Q: What is the target?

A: It is a bacterial AraC-like DNA-binding protein, possibly just one domain. The binder is a 72-residue minibinder. All structures and effects here are computed, and none rests on a binding measurement.

Q: The target sequence is: MKEEVRNPQPGGSLIAQQLACMMLVQALRLHLKDGTTRGVGWLFALADKQMSAAITCMHDDPGHPWTLQKLAERVGMSRSIFALRFKETVGATPMEYLTRWRMLLAGDRLKSSDDSISAIASSLGYESERAFGKAFRRTMGCSPRQHSKGISHMPHSSTAHEAGKDHPMELAAAR

The starting binder is: SEEEREEFKRELGKAILQKLKQALGMVKVEKMMVMLNDDDDNDDELEELEKLEKILIKAYKTAMKYYKKLMN

In silico complex, binder last:
């Protein structure tokens, strides 16, 4: 009897996800054994199914109008327990984390694309460029326009003297 | 079956990439928090996070290379 056409087994993706998590957590644990590192709370968030799922929602869909309530519902937790556990594990509130993630994405797009500030703001869930600009300045220490021109509050080294090519905030205007 | 085994390898590769991407994002957020803090101890924390970020980037590039091979 020839094998019938079959759908993939539904459990295979779940097993792969669990194995990937175990492999990553173990690799990071080996890094921590090699030296002094900060506290490991955020490493445990990677292994926590519910915290990891909330972080994935924010990472993959940063423009969605997430609220504390919506994130908690998505991962099957009460609002208060979710807020407490996320803060304890990740070290920031969920809404602080989302804002910082959005600003990181914005900063990268301001330097890497010709997208308007308005388009970037809209794509990250801001109703106006003004609201986006306020959040960006509060989080990043300068305006979006200043950031796109390479003016930054961060210790944006003049890597033109240094060969640090891995720094995402580096200006390469002379290259 | 061989087909099921190959499909599992593709799912595992995808899951590894997803987890590495998640970890990289979390490290970048942590670096931003440390950089914008007025704490005098920032240099040691940033150095540790930059080492970890480089390890994760290497792991991601390696996993992506093998994942591309699985897709062909």
């Amino acid at each position: 009897m020839k094998e019938e056409v079959r759908n993939p087994q539904p459990g295979g993706s779940l097993i792969a996800q669990q194995l990937a998590c175990m492999m990553l957590v173990q690799a990071l644990r080996l890094h921590l054994k090699d030296g002094t590192t900060r506290g490991v709370g955020w490493l445990f968030a990677l292994a926590d199914k519910q915290m990891s799922a909330a972080i994935t929602c924010m990472h993959d869909d940063p423009g969605h109008p997430w609220t504390l309530q919506k994130l908690a519902e998505r991962v099957g937790m009460s609002r208060s327990i979710f807020a407490l556990r996320f803060k304890e594990t990740v070290g920031a509130t969920p809404m602080e984390y989302l804002t910082r993630w959005r600003m990181l994405l914005a900063g990268d797009r301001l330097k890497s694309s010709d997208d308007s500030i308005s388009a970037i703001a809209s794509s990250l869930g801001y109703e106006s460029e003004r609201a986006f600009g306020k959040a960006f300045r509060r989080t990043m220490g300068c305006s979006p326009r200043q950031h796109s021109k390479g003016i930054s509050h961060m210790p944006h080294s003049s890597t033109a003297h240094e060969a640090g090519k891995d720094h995402p905030m580096e200006l390469a205007a002379a290259r | 079956s061989e087909e099921e085994r190959e499909e599992f390898k593709r799912e595992l590769g995808k899951a590894i990439l997803q987890k590495l991407k998640q970890a990289l994002g979390m490290v970048k957020v942590e670096k931003m928090m440390v950089m914008l803090n007025d704490d005098d101890d920032n240099d040691d924390e940033l150095e540790e996070l930059e080492k970890l970020e480089k390890i994760l980037i290497k792991a991601y590039k390696t996993a992506m290379k093998y994942y591309k091979k699985l897709m062909n």

Where do they meet?

A: The site is mostly helical, taking in target residues Gly12 to His31, Trp42 to Asp60, Tyr97 to Leu104, Thr139 and Met140. The binder's first helix makes most of the contact, and its second helix adds a little. Each trial is compared with the baseline, the best design so far.

Q: Trial 1 puts leucine in place of the binder's Lys19, in the first helix, and glutamine in place of Met71, in the second. What happens?

A: The pair is predicted to be beneficial and becomes the baseline. Lys19 hydrogen-bonds to target Ser52 and the Leu46 backbone. Leucine gives up those bonds, keeps touching target Cys21 and adds Ala20 and Leu24, nonpolar neighbors that suit it. Position 71 has no steady contact either way, so leucine is the likelier cause.

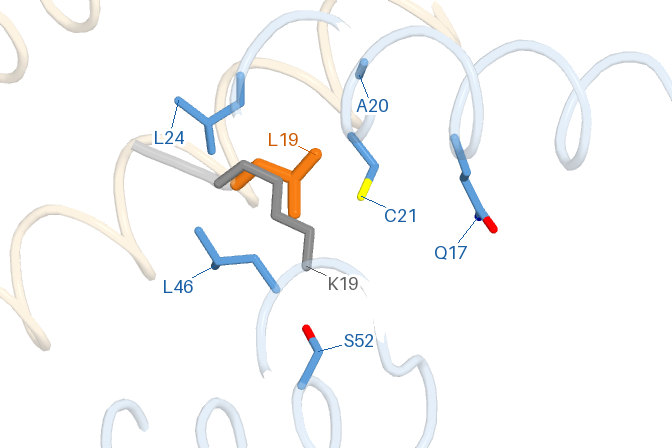
Leucine in place of Lys19 near target Ala20, Cys21 and Leu24, with the old side chain gray, the new orange and target residues blue. Throughout, dashed lines are the polar contacts of just the one model drawn; the text counts only contacts that most of the models share.

Q: What about histidine in place of Leu12, glutamate in place of Lys28 and phenylalanine in place of Leu36, all in the first helix?

A: These are computed to be unfavorable. Leu12 lies against target Ala16, Leu19 and Ala20, whereas histidine only grazes Ala16. The binder shifts, Glu28 meets target Pro168 and Met169, and Phe36 reaches beyond Met140 to Thr139, Gly141 and Met154. Those gains may not repay the lost hydrophobic packing.

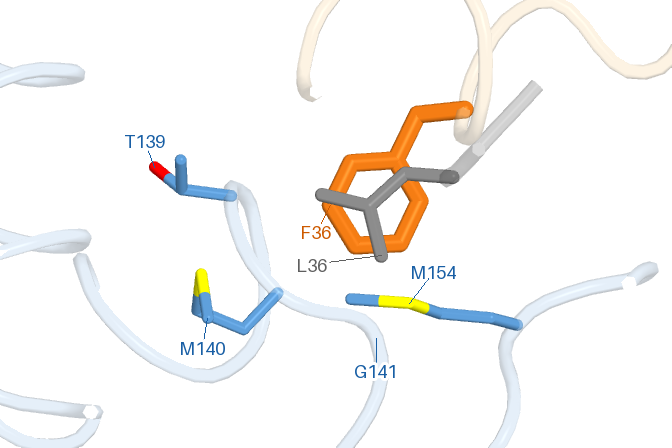
Phenylalanine in place of Leu36 near target Thr139, Met140 and Met154, with the old binder overlaid on the new pose.

Q: And aspartate in place of Glu11, tryptophan in place of Gln22 and, in the second helix, phenylalanine in place of Glu48?

A: The set is predicted to be highly damaging. Glu11's hydrogen bond to the target's Ser13 backbone goes, as do Gln22's to Ser52. Trp22 adds target Ala45 and Thr56, and Phe48 finds Leu32 and Val40. Tryptophan may be too bulky here, but no substitution is tested alone.

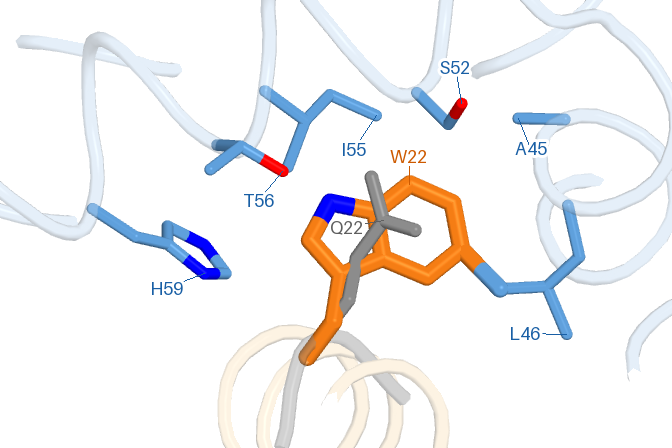
Tryptophan in place of Gln22 among target Leu46, Ser52, Ile55 and Thr56.

Q: Trial 4 has methionine in place of Glu4, valine in place of Leu36 and arginine in place of Leu52. How does it fare?

A: It is predicted to destabilize the complex. Position 4 stays clear of the target, and the shorter Val36 loses target Met140. In the second helix, position 52 moves from target His31 to Trp42 as the pose changes. Either loss of leucine packing could be responsible.

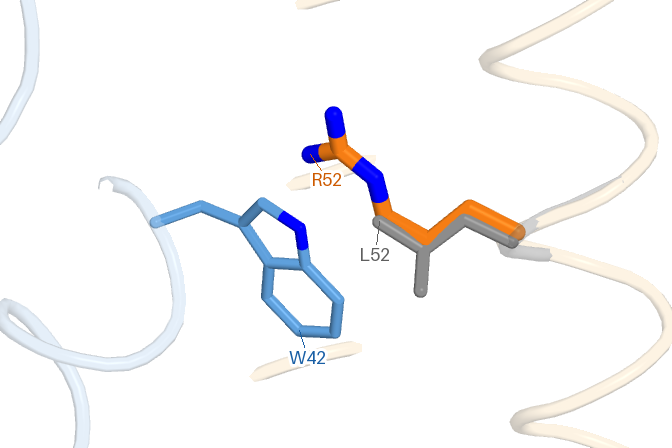
Arginine in place of Leu52 beside target Trp42, with the old binder overlaid on the new pose.

Q: What of histidine in place of Gln22, glutamine in place of Met32 and aspartate in place of Met33, along the first helix?

A: They are predicted to be neutral, so the baseline stays. His22 hydrogen-bonds to target Thr56 and His59 instead of Ser52. Both methionines rest on target Arg100; now Gln32 bonds to its backbone and Asp33 forms a salt bridge with it. The new polar pairings seem to offset what is lost.

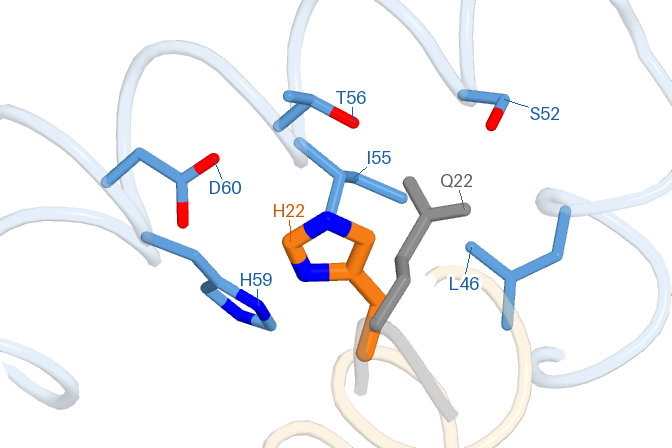
Histidine in place of Gln22 near target Ser52, Thr56 and His59.

Q: Next come leucine in place of Glu11, tryptophan in place of Leu12 and threonine in place of Met26. What follows?

A: A strongly deleterious effect is predicted. Leu11 cannot hydrogen-bond to target Ser13 as glutamate does. Trp12 keeps leucine's partners and adds target Met23, but the binder moves and its Phe8 loses contacts. Met26 spans target Trp42, Leu46 and Ile55, while threonine reaches only Ile55, probably leaving a hydrophobic pocket underfilled.

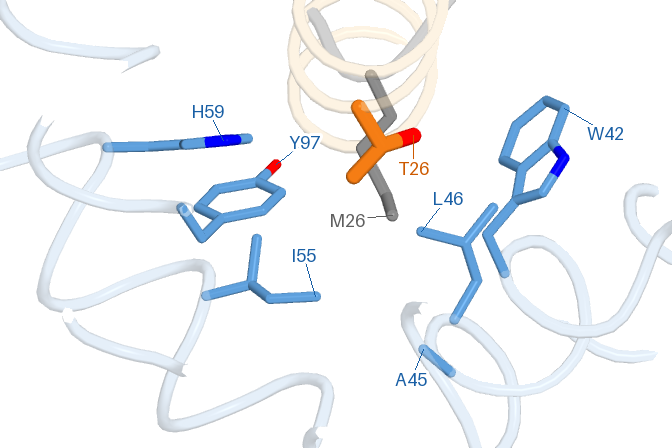
Threonine in place of Met26 near target Trp42, Leu46 and Ile55.

Q: How about phenylalanine in place of Ala23, tryptophan in place of Gly25 and glutamine in place of the binder's second-helix Ile55?

A: This is computed to be very unfavorable. The original residues hardly reach the target, and neither does Gln55. Phe23 meets target Leu24, Val25, Leu43 and Leu46, and Trp25 meets His59 and Trp101. However, the binder's Phe8 and Leu12 lose packing, suggesting that the rings lever the helix out of position.

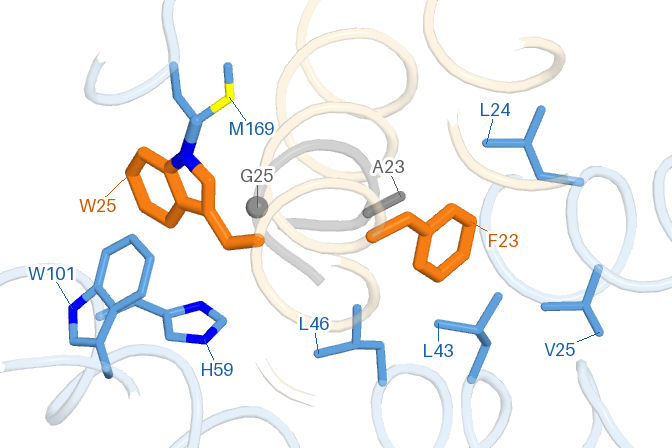
Phenylalanine in place of Ala23 and tryptophan in place of Gly25, near target Leu24, Leu46, His59 and Trp101.

Q: Trial 8 brings arginine in place of Leu12, tyrosine in place of Lys28 and leucine in place of Val29. What is the result?

A: It is predicted to be severely damaging, and no reliable pose emerges, so the new contacts are unknown. Arginine would bring charge to Leu12's nonpolar patch, and leucine might crowd Val29's place against target Tyr97, Arg100 and Trp101. Lys28 only brushes target Leu104 to begin with.

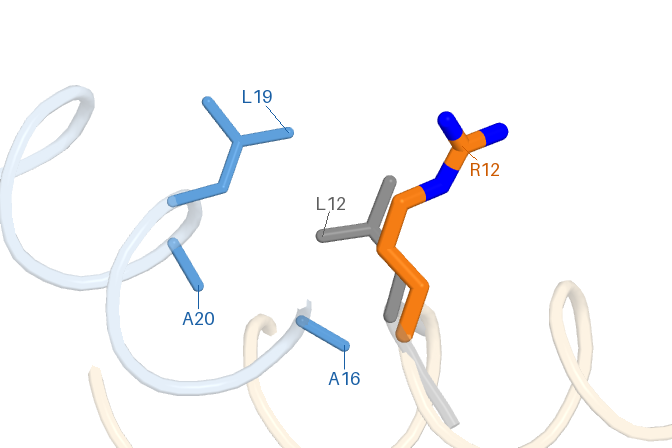
Arginine in place of Leu12, overlaid on the earlier pose beside target Ala16, Leu19 and Ala20.

Q: And leucine in place of Phe8 with glutamate in place of Met32, toward opposite ends of the first helix?

A: These are predicted to destabilize the complex greatly. Phe8 covers target Ile15, Ala16 and Leu19, but leucine makes no lasting contact. Met32 nestles against target Arg100, Leu104 and Met140, where glutamate has little hold despite the arginine's opposite charge. The pose shifts, plausibly because both ends loosen.

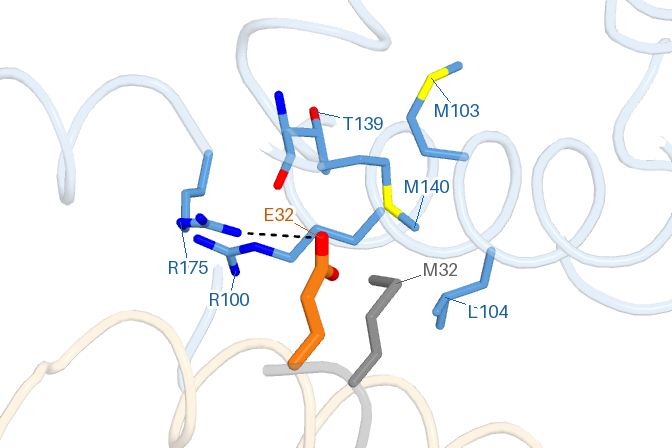
Glutamate in place of Met32 near target Arg100, Leu104 and Met140.

Q: What comes of alanine in place of both Gly25 and Glu30, with methionine in place of the binder's Ile55?

A: The combination is predicted to be strongly deleterious. Slight contacts become firmer: Ala25 meets target Trp101, Ala30 meets Trp42, and Met55 meets Leu28 and His31. Yet the binder shifts, costing Phe8 and Leu12 some packing and Gln22 a hydrogen bond. Position 25 may lack room even for a methyl group.

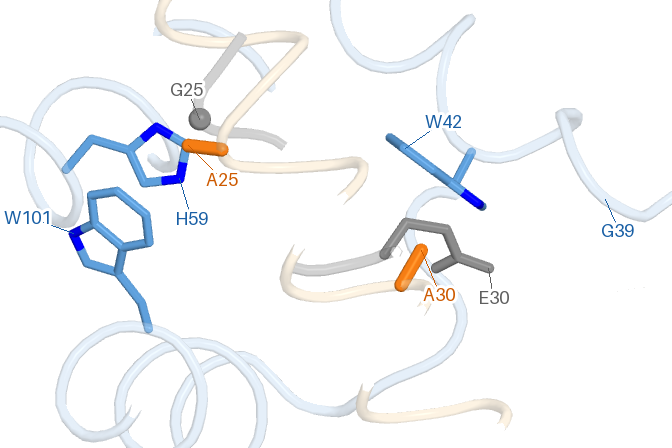
Alanine in place of Gly25 and Glu30, near target Trp42, His59 and Trp101.

Q: Trial 11 uses isoleucine in place of the binder's Leu19 and methionine in place of Leu36. Does that matter?

A: Yes, it is computed to be unfavorable. Ile19 keeps leucine's partners and adds target Leu46, while Met36 trades target Met140 for Thr139. Losing Met140 may contribute, but these modest changes do not clearly explain the result.

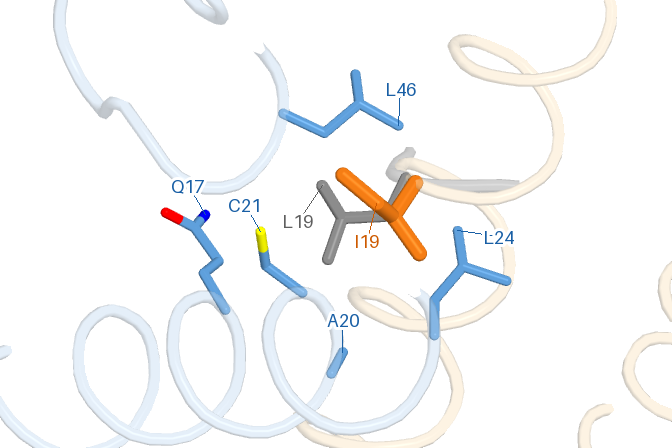
Isoleucine in place of Leu19 near target Ala20, Cys21, Leu24 and Leu46.

Q: What about glycine in place of Ser1, alanine in place of Gln22 and phenylalanine in place of the binder's Ile55?

A: Together they are predicted to be advantageous and become the new baseline. Position 1, at the chain's tip, stays off the target. Ala22 keeps only target Leu46, so glutamine's bonds to Ser52 appear dispensable. Where isoleucine skims target His31, Phe55 lies against both Ala27 and His31. The broad ring may anchor the second helix, though its share is not isolated.

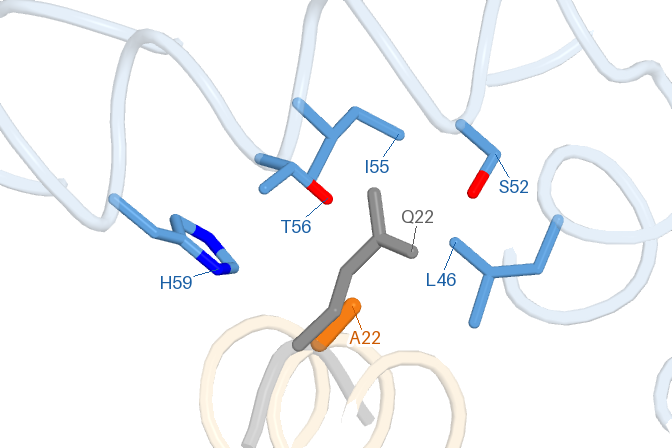
Alanine in place of Gln22 near target Leu46, Ser52 and Ile55.

Q: And tyrosine in place of Leu36 with arginine in place of Leu52?

A: That is predicted to be highly damaging. Tyr36 retains target Met140, but Arg52 leaves His31 for Leu32 and Gly39. The pose changes, and the binder's Met26 and Val27 lose target Leu43. Both trials with Arg52 move the binder, hinting that a long, charged side chain fits poorly, although both also alter position 36.

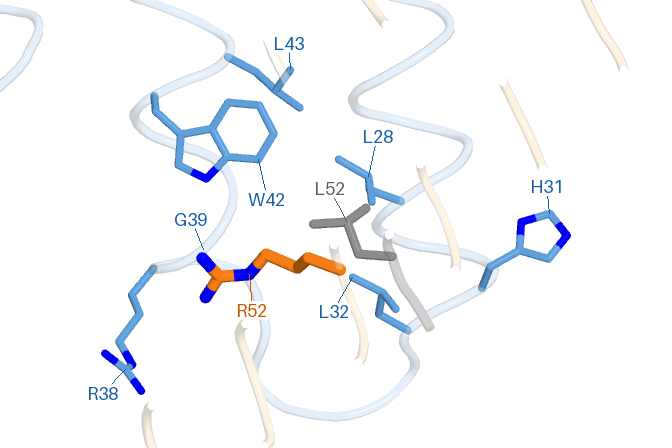
Arginine in place of Leu52 near target His31, Leu32 and Gly39.

Q: Trial 14 puts asparagine in place of Met26, tryptophan in place of Val29 and aspartate in place of Met33. What happens?

A: It is predicted to destabilize the complex severely. In this baseline Met26 sits among target Trp42, Leu43, Leu46, Ile55 and Val90; asparagine exchanges all that for a hydrogen bond to the Gly39 backbone. As the binder shifts, Trp29 leaves target Tyr97 and Trp101 for Leu104 and Thr139, and Asp33 loses Arg100. Emptying the hydrophobic pocket is probably costly.

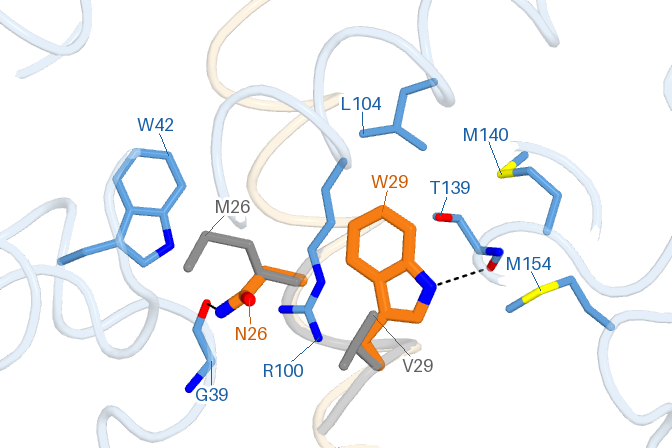
Asparagine in place of Met26 and tryptophan in place of Val29 near target Gly39, Trp42, Arg100 and Thr139, with the old binder overlaid on the new pose.

Q: What of valine in place of Met26 with tryptophan in place of Lys28?

A: This is computed to be very unfavorable. Val26 retains only target Trp42 and Ile55, while Trp28 reaches His167 and Pro168 in an altered pose. Valine is nonpolar, so the pocket seems to need methionine's length too, though tryptophan may share the blame.

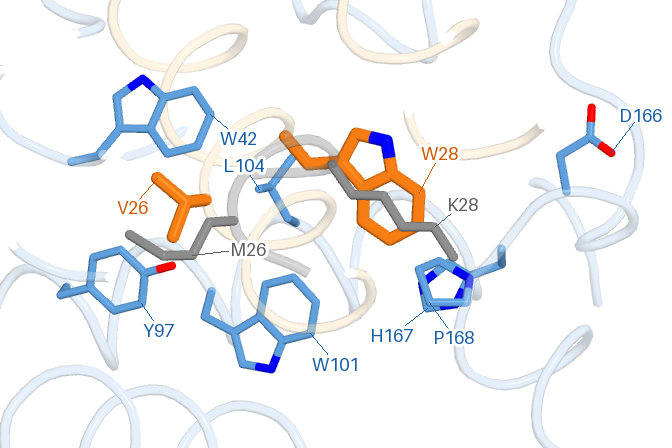
Valine in place of Met26 and tryptophan in place of Lys28, near target Trp42, His167 and Pro168.

Q: How about aspartate in place of both Glu4 and the binder's Leu19, with glutamine in place of Met32?

A: The effect is predicted to be strongly deleterious. Position 4 loses a faint touch on target Gln9. Asp19 gives up packing against target Ala20 and Cys21 for a bond to the Cys21 backbone. The binder shifts, and Gln32 trades target Met140 for Thr139. Since Gln32 also appears in a neutral trial, the charge at 19 is the stronger suspect.

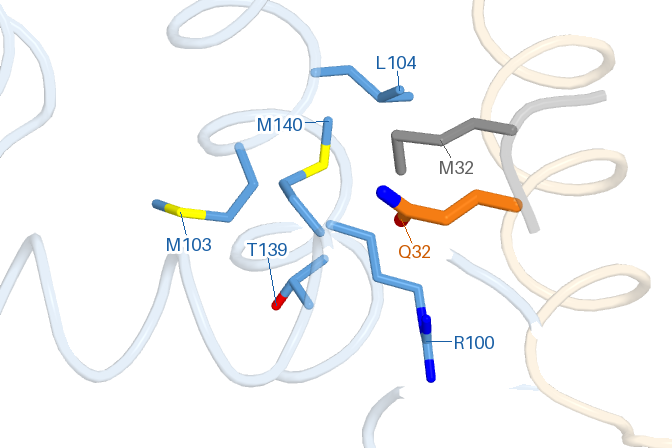
Glutamine in place of Met32 near target Arg100, Leu104, Thr139 and Met140.

Q: And isoleucine in place of both Arg10 and Leu36, with arginine in place of Ala63 in the second helix?

A: These are predicted to be tolerated, with no clear gain, and are not kept. Position 10 remains off the target, Arg63 just brushes target Met23, and Ile36 preserves the Met140 contact, presumably because it resembles leucine in size and chemistry.

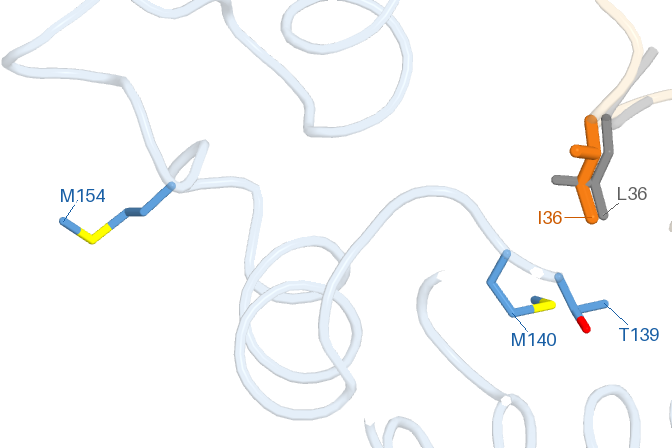
Isoleucine in place of Leu36 near target Thr139, Met140 and Met154.

Q: Which design is best overall?

A: The one from trial 12, carrying Gly1, Leu19, Ala22, Phe55 and Gln71. It is predicted to improve on the start, with a confidently modelled interface. Its sequence is: GEEEREEFKRELGKAILQLLKAALGMVKVEKMMVMLNDDDDNDDELEELEKLEKFLIKAYKTAMKYYKKLQN

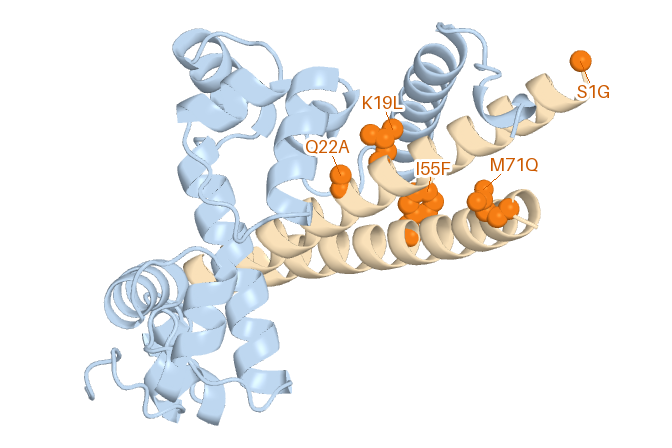
The final complex, with the target pale blue, the binder pale orange and side chains that differ from the start as orange spheres.

Q: What does this target want from a binder?

A: The predictions favor nonpolar side chains of well-matched size, though every trial combines substitutions, so individual roles are inferred. On the first helix, Phe8, Leu12 and Leu19 cover the target's stretch from Ile15 to Cys21. The long Met26 fills the pocket by target Trp42, Leu46 and Ile55, the compact Val29 fits against Tyr97 and Trp101, and Met32 with leucine or isoleucine at 36 holds the Met140 end. On the second helix, Leu52 and an aromatic ring at 55 meet target His31.

The predictions also favor keeping binder positions 23 and 25 small, and allow alanine at 22. They argue against shortening Met26, adding tryptophan along the first helix, or placing charge at 12, 19, 32 or 52. Extra contacts tend not to pay when they displace the binder's existing packing.